Side-chain substitutions in a minibinder against the toxin RelE

The site on RelE, a bacterial addiction module toxin, posed a mixed chemical problem. A binder had to pair with the backbone of a β-strand, cover aromatic and aliphatic side chains on a neighbouring helix, and accommodate both acidic and basic residues nearby.

Target sequence: MPKWEQAKVYNSFRLLAEFGTLLGMPHARHIQGKLWELRPGGVRLLYFTFENSQFVILHGFRKQTNQTPRLEIEIALRRVQELEET

Starting minibinder sequence: MPFIIKIKLKPYPGLSKKEKKILEKAVAKEIFDLAAELIKEGKGGSEIAALLYFKLLEVAEPFFDVTLIIPNKKAQGIKSEKNVRVEIEFLDNN

Folding the sequences together gives this model.
Amino acid sequence: MPKWEQAKVYNSFRLLAEFGTLLGMPHARHIQGKLWELRPGGVRLLYFTFENSQFVILHGFRKQTNQTPRLEIEIALRRVQELEET
Amino acid sequence: MPFIIKIKLKPYPGLSKKEKKILEKAVAKEIFDLAAELIKEGKGGSEIAALLYFKLLEVAEPFFDVTLIIPNKKAQGIKSEKNVRVEIEFLDNN
């Protein structure tokens, strides 16, 4: 991963840790239910919050279109279900 | 209050118990060695979390579902990102 992309991911984590659920576009976008998306450069990171105390980053992928692919959403939602069953 | 980075790794189905143990040990070594280095350099929690995430994509993602957890600083009363801890949990696949 190029250093400029790494810096954008770092900035996304910093903003998420600082602002939590107040973080919105262009940095974060709501997807569905509890699932959100961080948007650092050409990378997308699907996450959810646990009681607004922690942010659980489930799945990362490289953007290829303007829409989040359904497969990526399904992977992340399955992981949410698995984490909630524990 | 430390900035705690939590990592949960769930192995893909089809790995033998022996393969799983070898991979867990190798991944843990890579992650804790990098974490120790970054903490010693004085890097903050968010930067360490990002760098660990990239290492996890390199060494863990081929064999594990990777989950990275970072704190909400205000909700947890974290005033500085300089007191960093890293925790790894290896989950069972049933």

The starting binder laid its second helix against target Tyr10 and Phe13, while its second strand formed backbone hydrogen bonds with target Phe55 and Ile57. Each candidate was built on the best design so far, called the reference, and compared with it. All structures and outcomes here were computed, and none was measured in an assay.

The Leu68Val/Lys73Ile candidate was predicted to associate with the target more readily than the starting design. On the binder's second strand, Val68 kept the backbone hydrogen bond to target Ile57 but gave up leucine's side-chain contacts with Phe13 and Ile57. In the following loop, Ile73 still held target Ala17 but lost the salt bridge to Glu18. These losses did not explain the gain, although valine's preference for strands may have contributed. Both substitutions were carried forward.

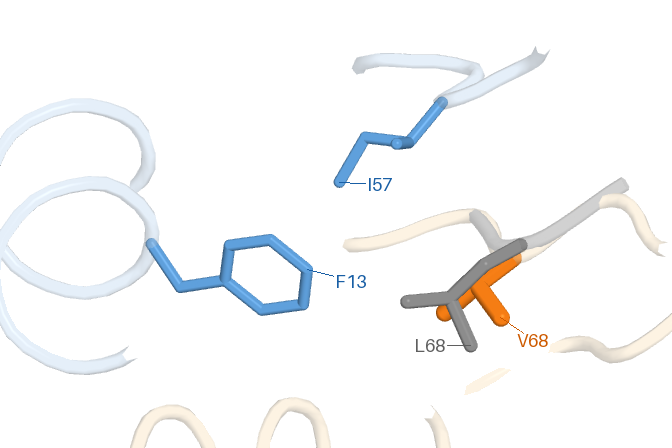
Leu68Val beside target Phe13 and Ile57, with the old side chain gray, the new one orange and target residues blue. These views use one predicted model apiece and draw its polar contacts as dashes; the text goes by what most predictions agree on, which may be fewer bonds.

Lys8Tyr/Leu57Val merited a look because it severely impaired predicted binding. Tyr8, on the binder's first strand, rested against target Leu83, which lysine had only grazed. Binder position 57, in the second helix, had no lasting target contact as either residue. Valine suits helices less well than leucine, so the cost may have arisen within the binder, but the two effects could not be separated. The reference was retained.

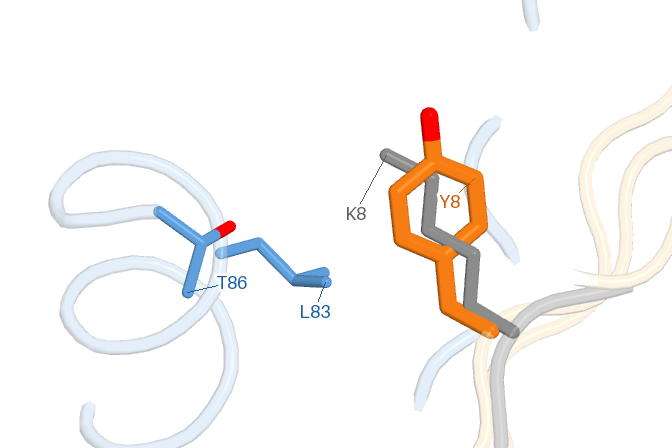
Lys8Tyr with target Leu83 and Thr86.

When Ala75Lys was introduced, the modelled complex was about as tight as before. Alanine in this binder loop had scarcely reached target Asn52 and Ser53, whereas the longer lysine lay against Ser53 and hydrogen-bonded to the backbone of Glu51. The added contacts brought no clear benefit, and the candidate was set aside.

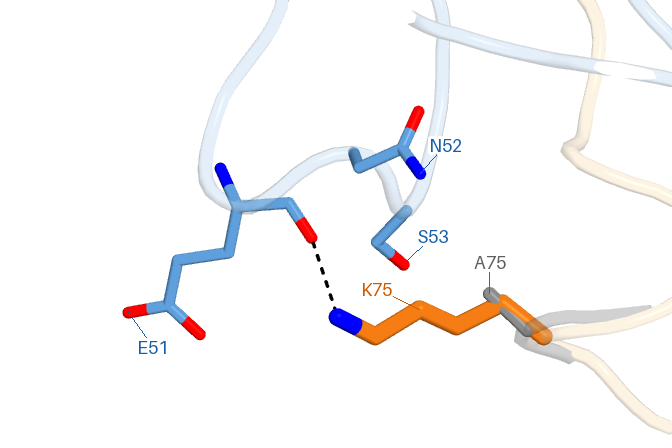
Ala75Lys with target Glu51, Asn52 and Ser53.

The predicted affinity of Tyr53Phe/Phe54Thr was lower than that of the reference. Both positions lay in the binder's second helix. Phe53 preserved tyrosine's contacts with target Phe13 and Leu45, while the smaller Thr54 still met Met1 and Gln6 but lost Val9. Binder Ser46 and Ala50 picked up target Tyr10 and Val9, respectively. Either the missing hydroxyl or the missing ring could have been responsible, and neither substitution was kept.

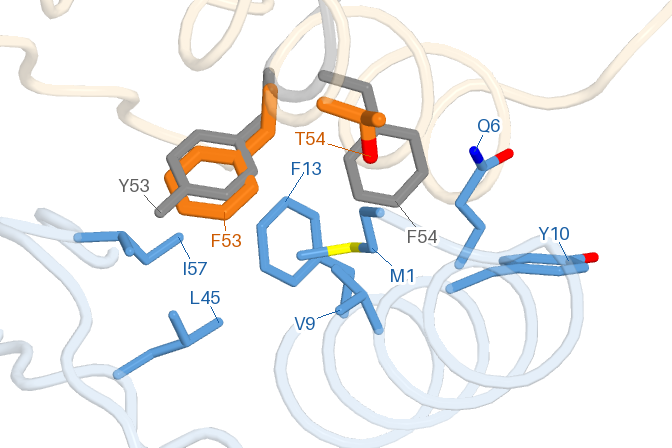
Tyr53Phe/Phe54Thr with target Met1, Gln6, Val9, Tyr10, Phe13, Leu45 and Ile57.

The Ile69Val/Ala75Lys candidate was computed to engage the target more readily than the reference. Val69, on the binder's second strand, touched target Gln54 and Val56 just as isoleucine had, and Lys75 settled against Asn52 and Ser53. Since Ala75Lys alone had been neutral, the gain probably came from Val69, alone or in concert with the lysine. A shorter β-branched side chain may have fitted more comfortably between the paired strands. This candidate became the reference.

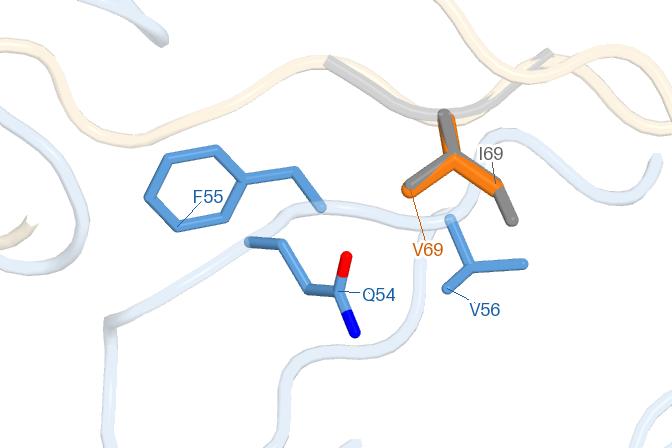
Ile69Val with target Gln54, Phe55 and Val56.

Tyr12Lys was of interest because it improved predicted binding. Tyrosine in this binder loop had made no persistent contact with the target, and lysine placed a positive charge near target Arg79. That pairing would ordinarily be repulsive, so the contacts did not account for the result. Lys12 was carried forward.

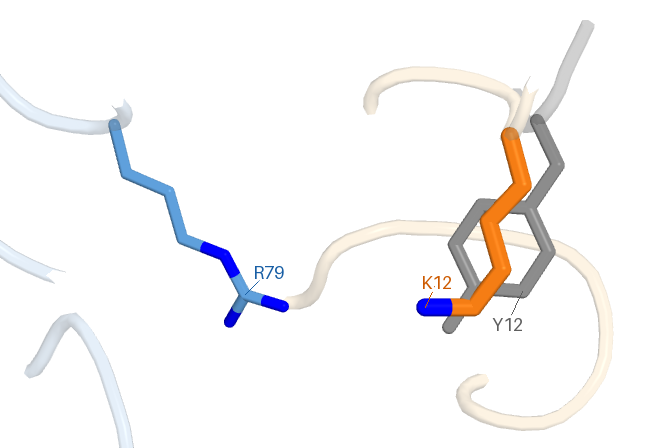
Tyr12Lys with target Arg79.

With Val69Leu in place, the predicted complex was much weaker. Leucine kept contact with target Val56 but lost Gln54, and further along the binder, Asn72 lost its hydrogen bonds to target Asn52. Isoleucine, an isomer of leucine, had reached both Gln54 and Val56, so shape probably mattered more than bulk here. Moving the branch away from the backbone may have unsettled both the strand and the adjoining loop. Val69 stayed.

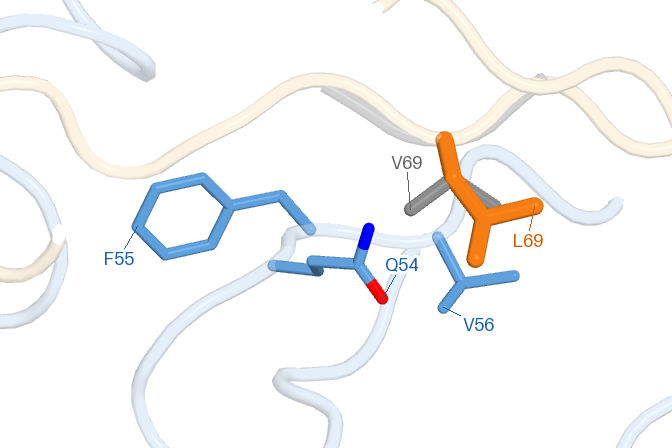
Val69Leu with target Gln54, Phe55 and Val56.

The computed affinity of Phe3Leu/Val68Gly fell far below that of the reference. Binder Phe3, on the first strand, had covered target Ala17, and Val68 had paired with the backbone of Ile57. The candidate could not be placed reliably on the target, so no new contacts could be read. Glycine might have loosened the pairing strand, but loss of the aromatic ring could also have mattered. The pair was dropped.

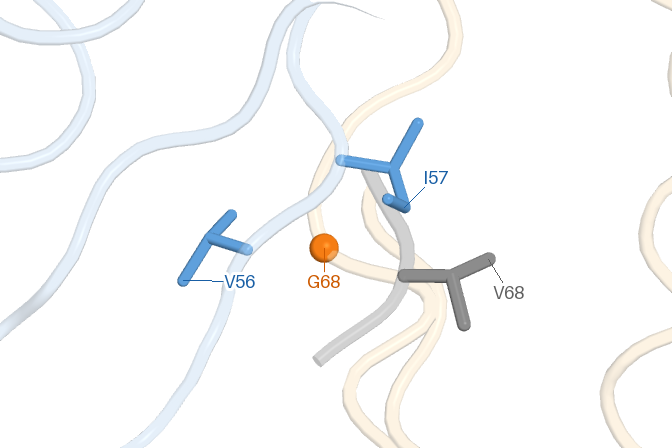
Val68Gly with target Val56 and Ile57.

The Ser46Ala/Ala49Gly candidate was expected to associate about as readily as the reference. In the binder's second helix, Ala46 retained serine's contact with target Arg14 and added Phe13, while Gly49, lacking a methyl group, nearly lost touch with Phe13. One change may have offset the other on the same aromatic ring. The reference was unchanged.

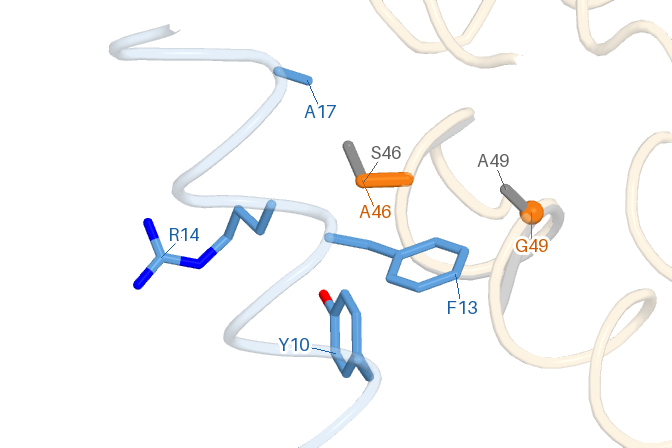
Ser46Ala/Ala49Gly with target Tyr10, Phe13, Arg14 and Ala17.

Glu47Ile deserved attention because it left predicted binding essentially unmoved. Glutamate and isoleucine at this helical binder position both leaned on target Tyr10, and binder Ser46 gained a contact with Phe13. The ring of Tyr10 apparently accepted either side chain's hydrocarbon surface, with no need for a negative charge. The substitution was not adopted.

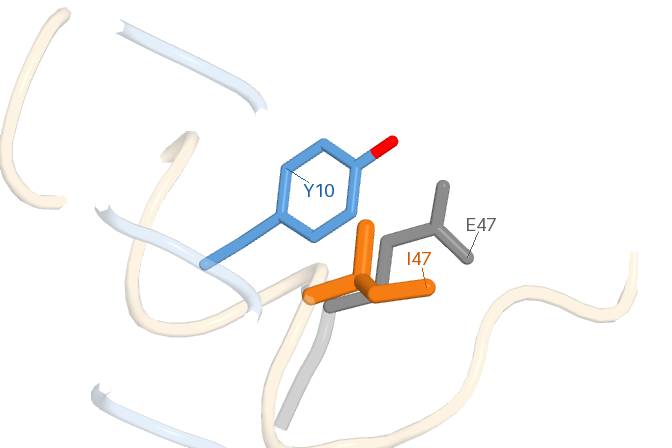
Glu47Ile with target Tyr10.

Introducing Phe3Tyr/Val69Lys made the modelled complex far weaker. Binder Tyr3 only brushed target Ala17, which phenylalanine had covered. Lys69 kept contact with target Gln54 and Val56 and added a hydrogen bond to Gln54. Other contacts also appeared, including a salt bridge from binder Glu61 to target Arg79. Loss of β-branching at position 69 would fit the leucine result, although Tyr3 may have shared the cost. Both substitutions were discarded.

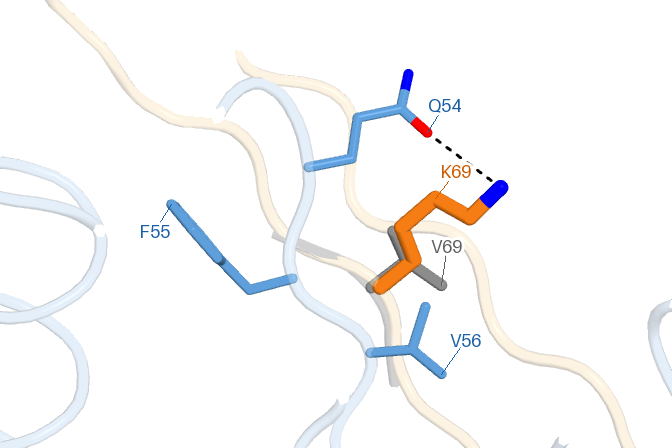
Val69Lys with target Gln54, Phe55 and Val56.

For Lys10Tyr, predicted affinity was lower than for the reference. Lysine on the binder's first strand had lain against target Glu82 and formed a salt bridge with it. Tyrosine met Arg79 and Leu83 instead, and binder Lys8 lost its own contact with Leu83. The large ring seemed to have traded a useful contact with Glu82 for a poorer arrangement along this target helix. Lys10 was retained.

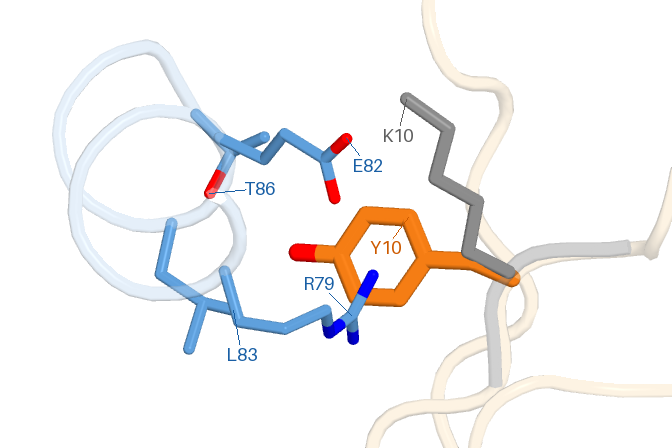
Lys10Tyr with target Arg79, Glu82, Leu83 and Thr86.

The Glu47Arg/Pro71Lys candidate was predicted to associate far less readily than the reference. Binder Arg47 still touched target Tyr10. Pro71, at the end of the binder's second strand, had lightly skirted target Ala17, Ser53, Gln54 and Phe55, whereas lysine lay against Gln54. Binder Asn72 lost its hydrogen bonds to target Asn52 and its close fit against Ser53. Proline's rigidity may have positioned that loop, though a penalty from reversing the charge at position 47 could not be excluded. The reference stood.

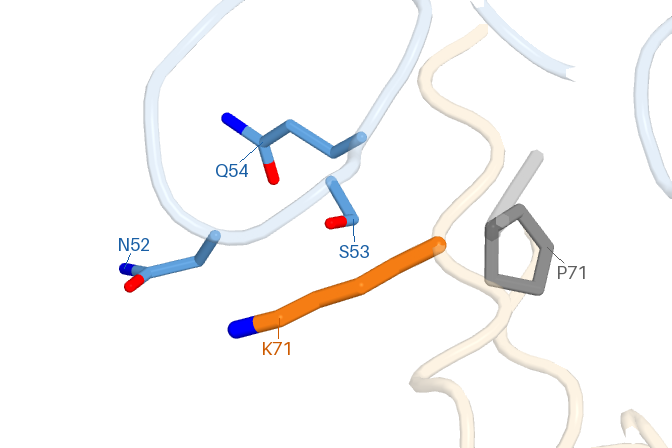
Pro71Lys with target Asn52, Ser53 and Gln54.

Lys6Leu/Lys10His was worth examining because it made little difference to predicted binding. On the binder's first strand, Leu6 lost lysine's faint contact with target Gln54, and His10 stayed against Glu82 without a salt bridge. Binder Glu61 gained a salt bridge to target Arg79, and Ser46 reached Tyr10. Alongside the tyrosine result, this suggested that contact with Glu82 mattered more than the charge pair itself, unless the other changes compensated. The pair was not carried forward.

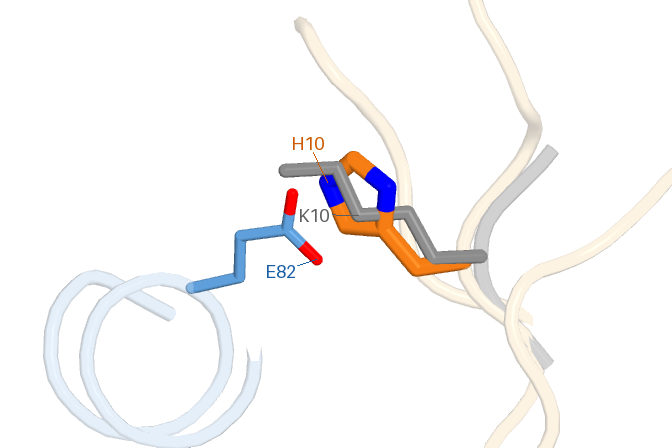
Lys10His with target Glu82.

When Ala50Arg/Tyr53Phe was introduced, the computed complex was much weaker. Binder Ala50 had sat against target Tyr10 and Phe13, but arginine kept only Tyr10. Phe53 held Phe13 and exchanged Leu45 for Ile57. Further away, binder Lys10 lost close contact with target Glu82, and Arg79 gained hydrogen bonds to binder Val66 and Thr67 while losing its packing with Asp65. A long, charged side chain may have crowded the helix contact and shifted the binder, but Tyr53Phe was never tested alone. Neither was kept.

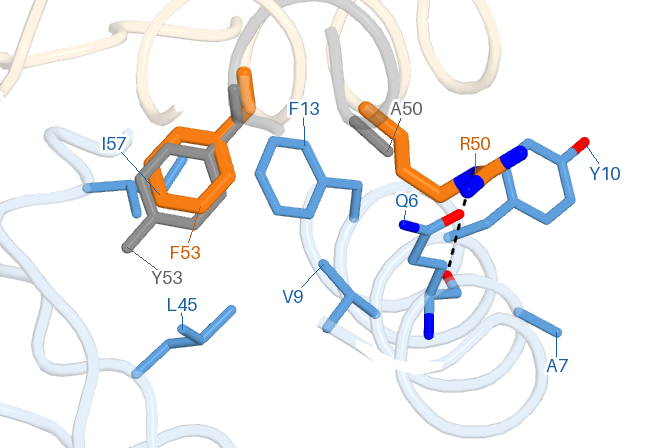
Ala50Arg/Tyr53Phe with target Gln6, Ala7, Val9, Tyr10, Phe13, Leu45 and Ile57.

The predicted affinity of Ile73Lys was about the same as that of the reference. This reversion in the binder loop restored the salt bridge to target Glu18 and preserved both the backbone hydrogen bond and the side-chain contact with Ala17. The salt bridge evidently added little. The result also suggested that Val68 had supplied the first candidate's gain, although the surrounding sequence had since changed. Ile73 remained.

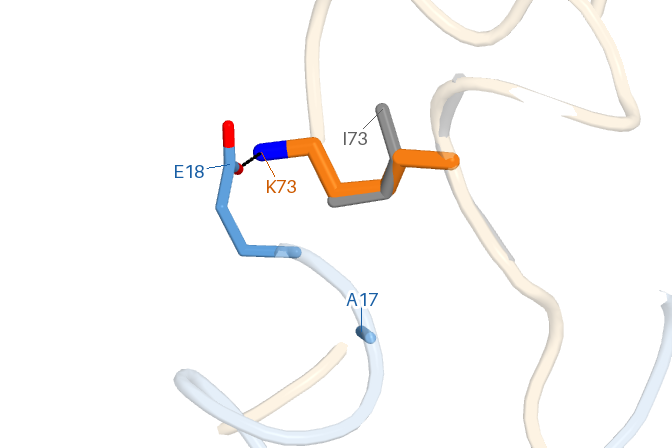
Ile73Lys with target Ala17 and Glu18.

The best design overall carried Tyr12Lys/Leu68Val/Ile69Val/Lys73Ile/Ala75Lys. It was predicted to bind far better than the starting design, with a confidently modelled interface.

Final sequence: MPFIIKIKLKPKPGLSKKEKKILEKAVAKEIFDLAAELIKEGKGGSEIAALLYFKLLEVAEPFFDVTVVIPNIKKQGIKSEKNVRVEIEFLDNN

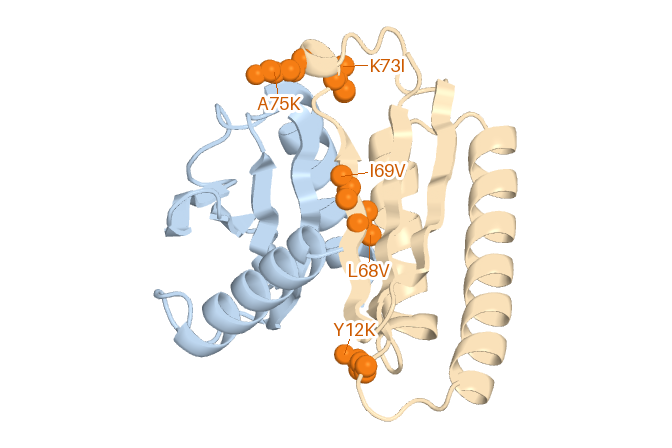
The final complex, with the target pale blue, the binder pale orange and side chains that differ from the start as orange spheres.

The predictions favored a binder strand paired with target Phe55 and Ile57 through the backbones of Ile70 and Val68, with compact, β-branched valines at binder positions 68 and 69. Leucine at 69 was strongly disfavored, as were pairs containing Gly68 or Lys69. The best design kept Pro71 ahead of Asn72, whose hydrogen bonds to target Asn52 disappeared in some of the poorest candidates.

Over the target helix bearing Val9, Tyr10, Phe13 and Ala17, the predictions favored keeping a small binder Ala50 and aromatic Phe3, Tyr53 and Phe54, although these were only ever changed in pairs. Near target Glu82, binder position 10 did best with a side chain that stayed against the glutamate, lysine or possibly histidine, rather than tyrosine. Lysine was preferred to tyrosine at binder position 12 for reasons the contacts left open, while positions 47, 73 and 75 each tolerated a charged or a nonpolar residue. Extra hydrogen bonds and salt bridges did not reliably improve predicted binding, and changes that disturbed the paired strand or its adjoining loop were best avoided.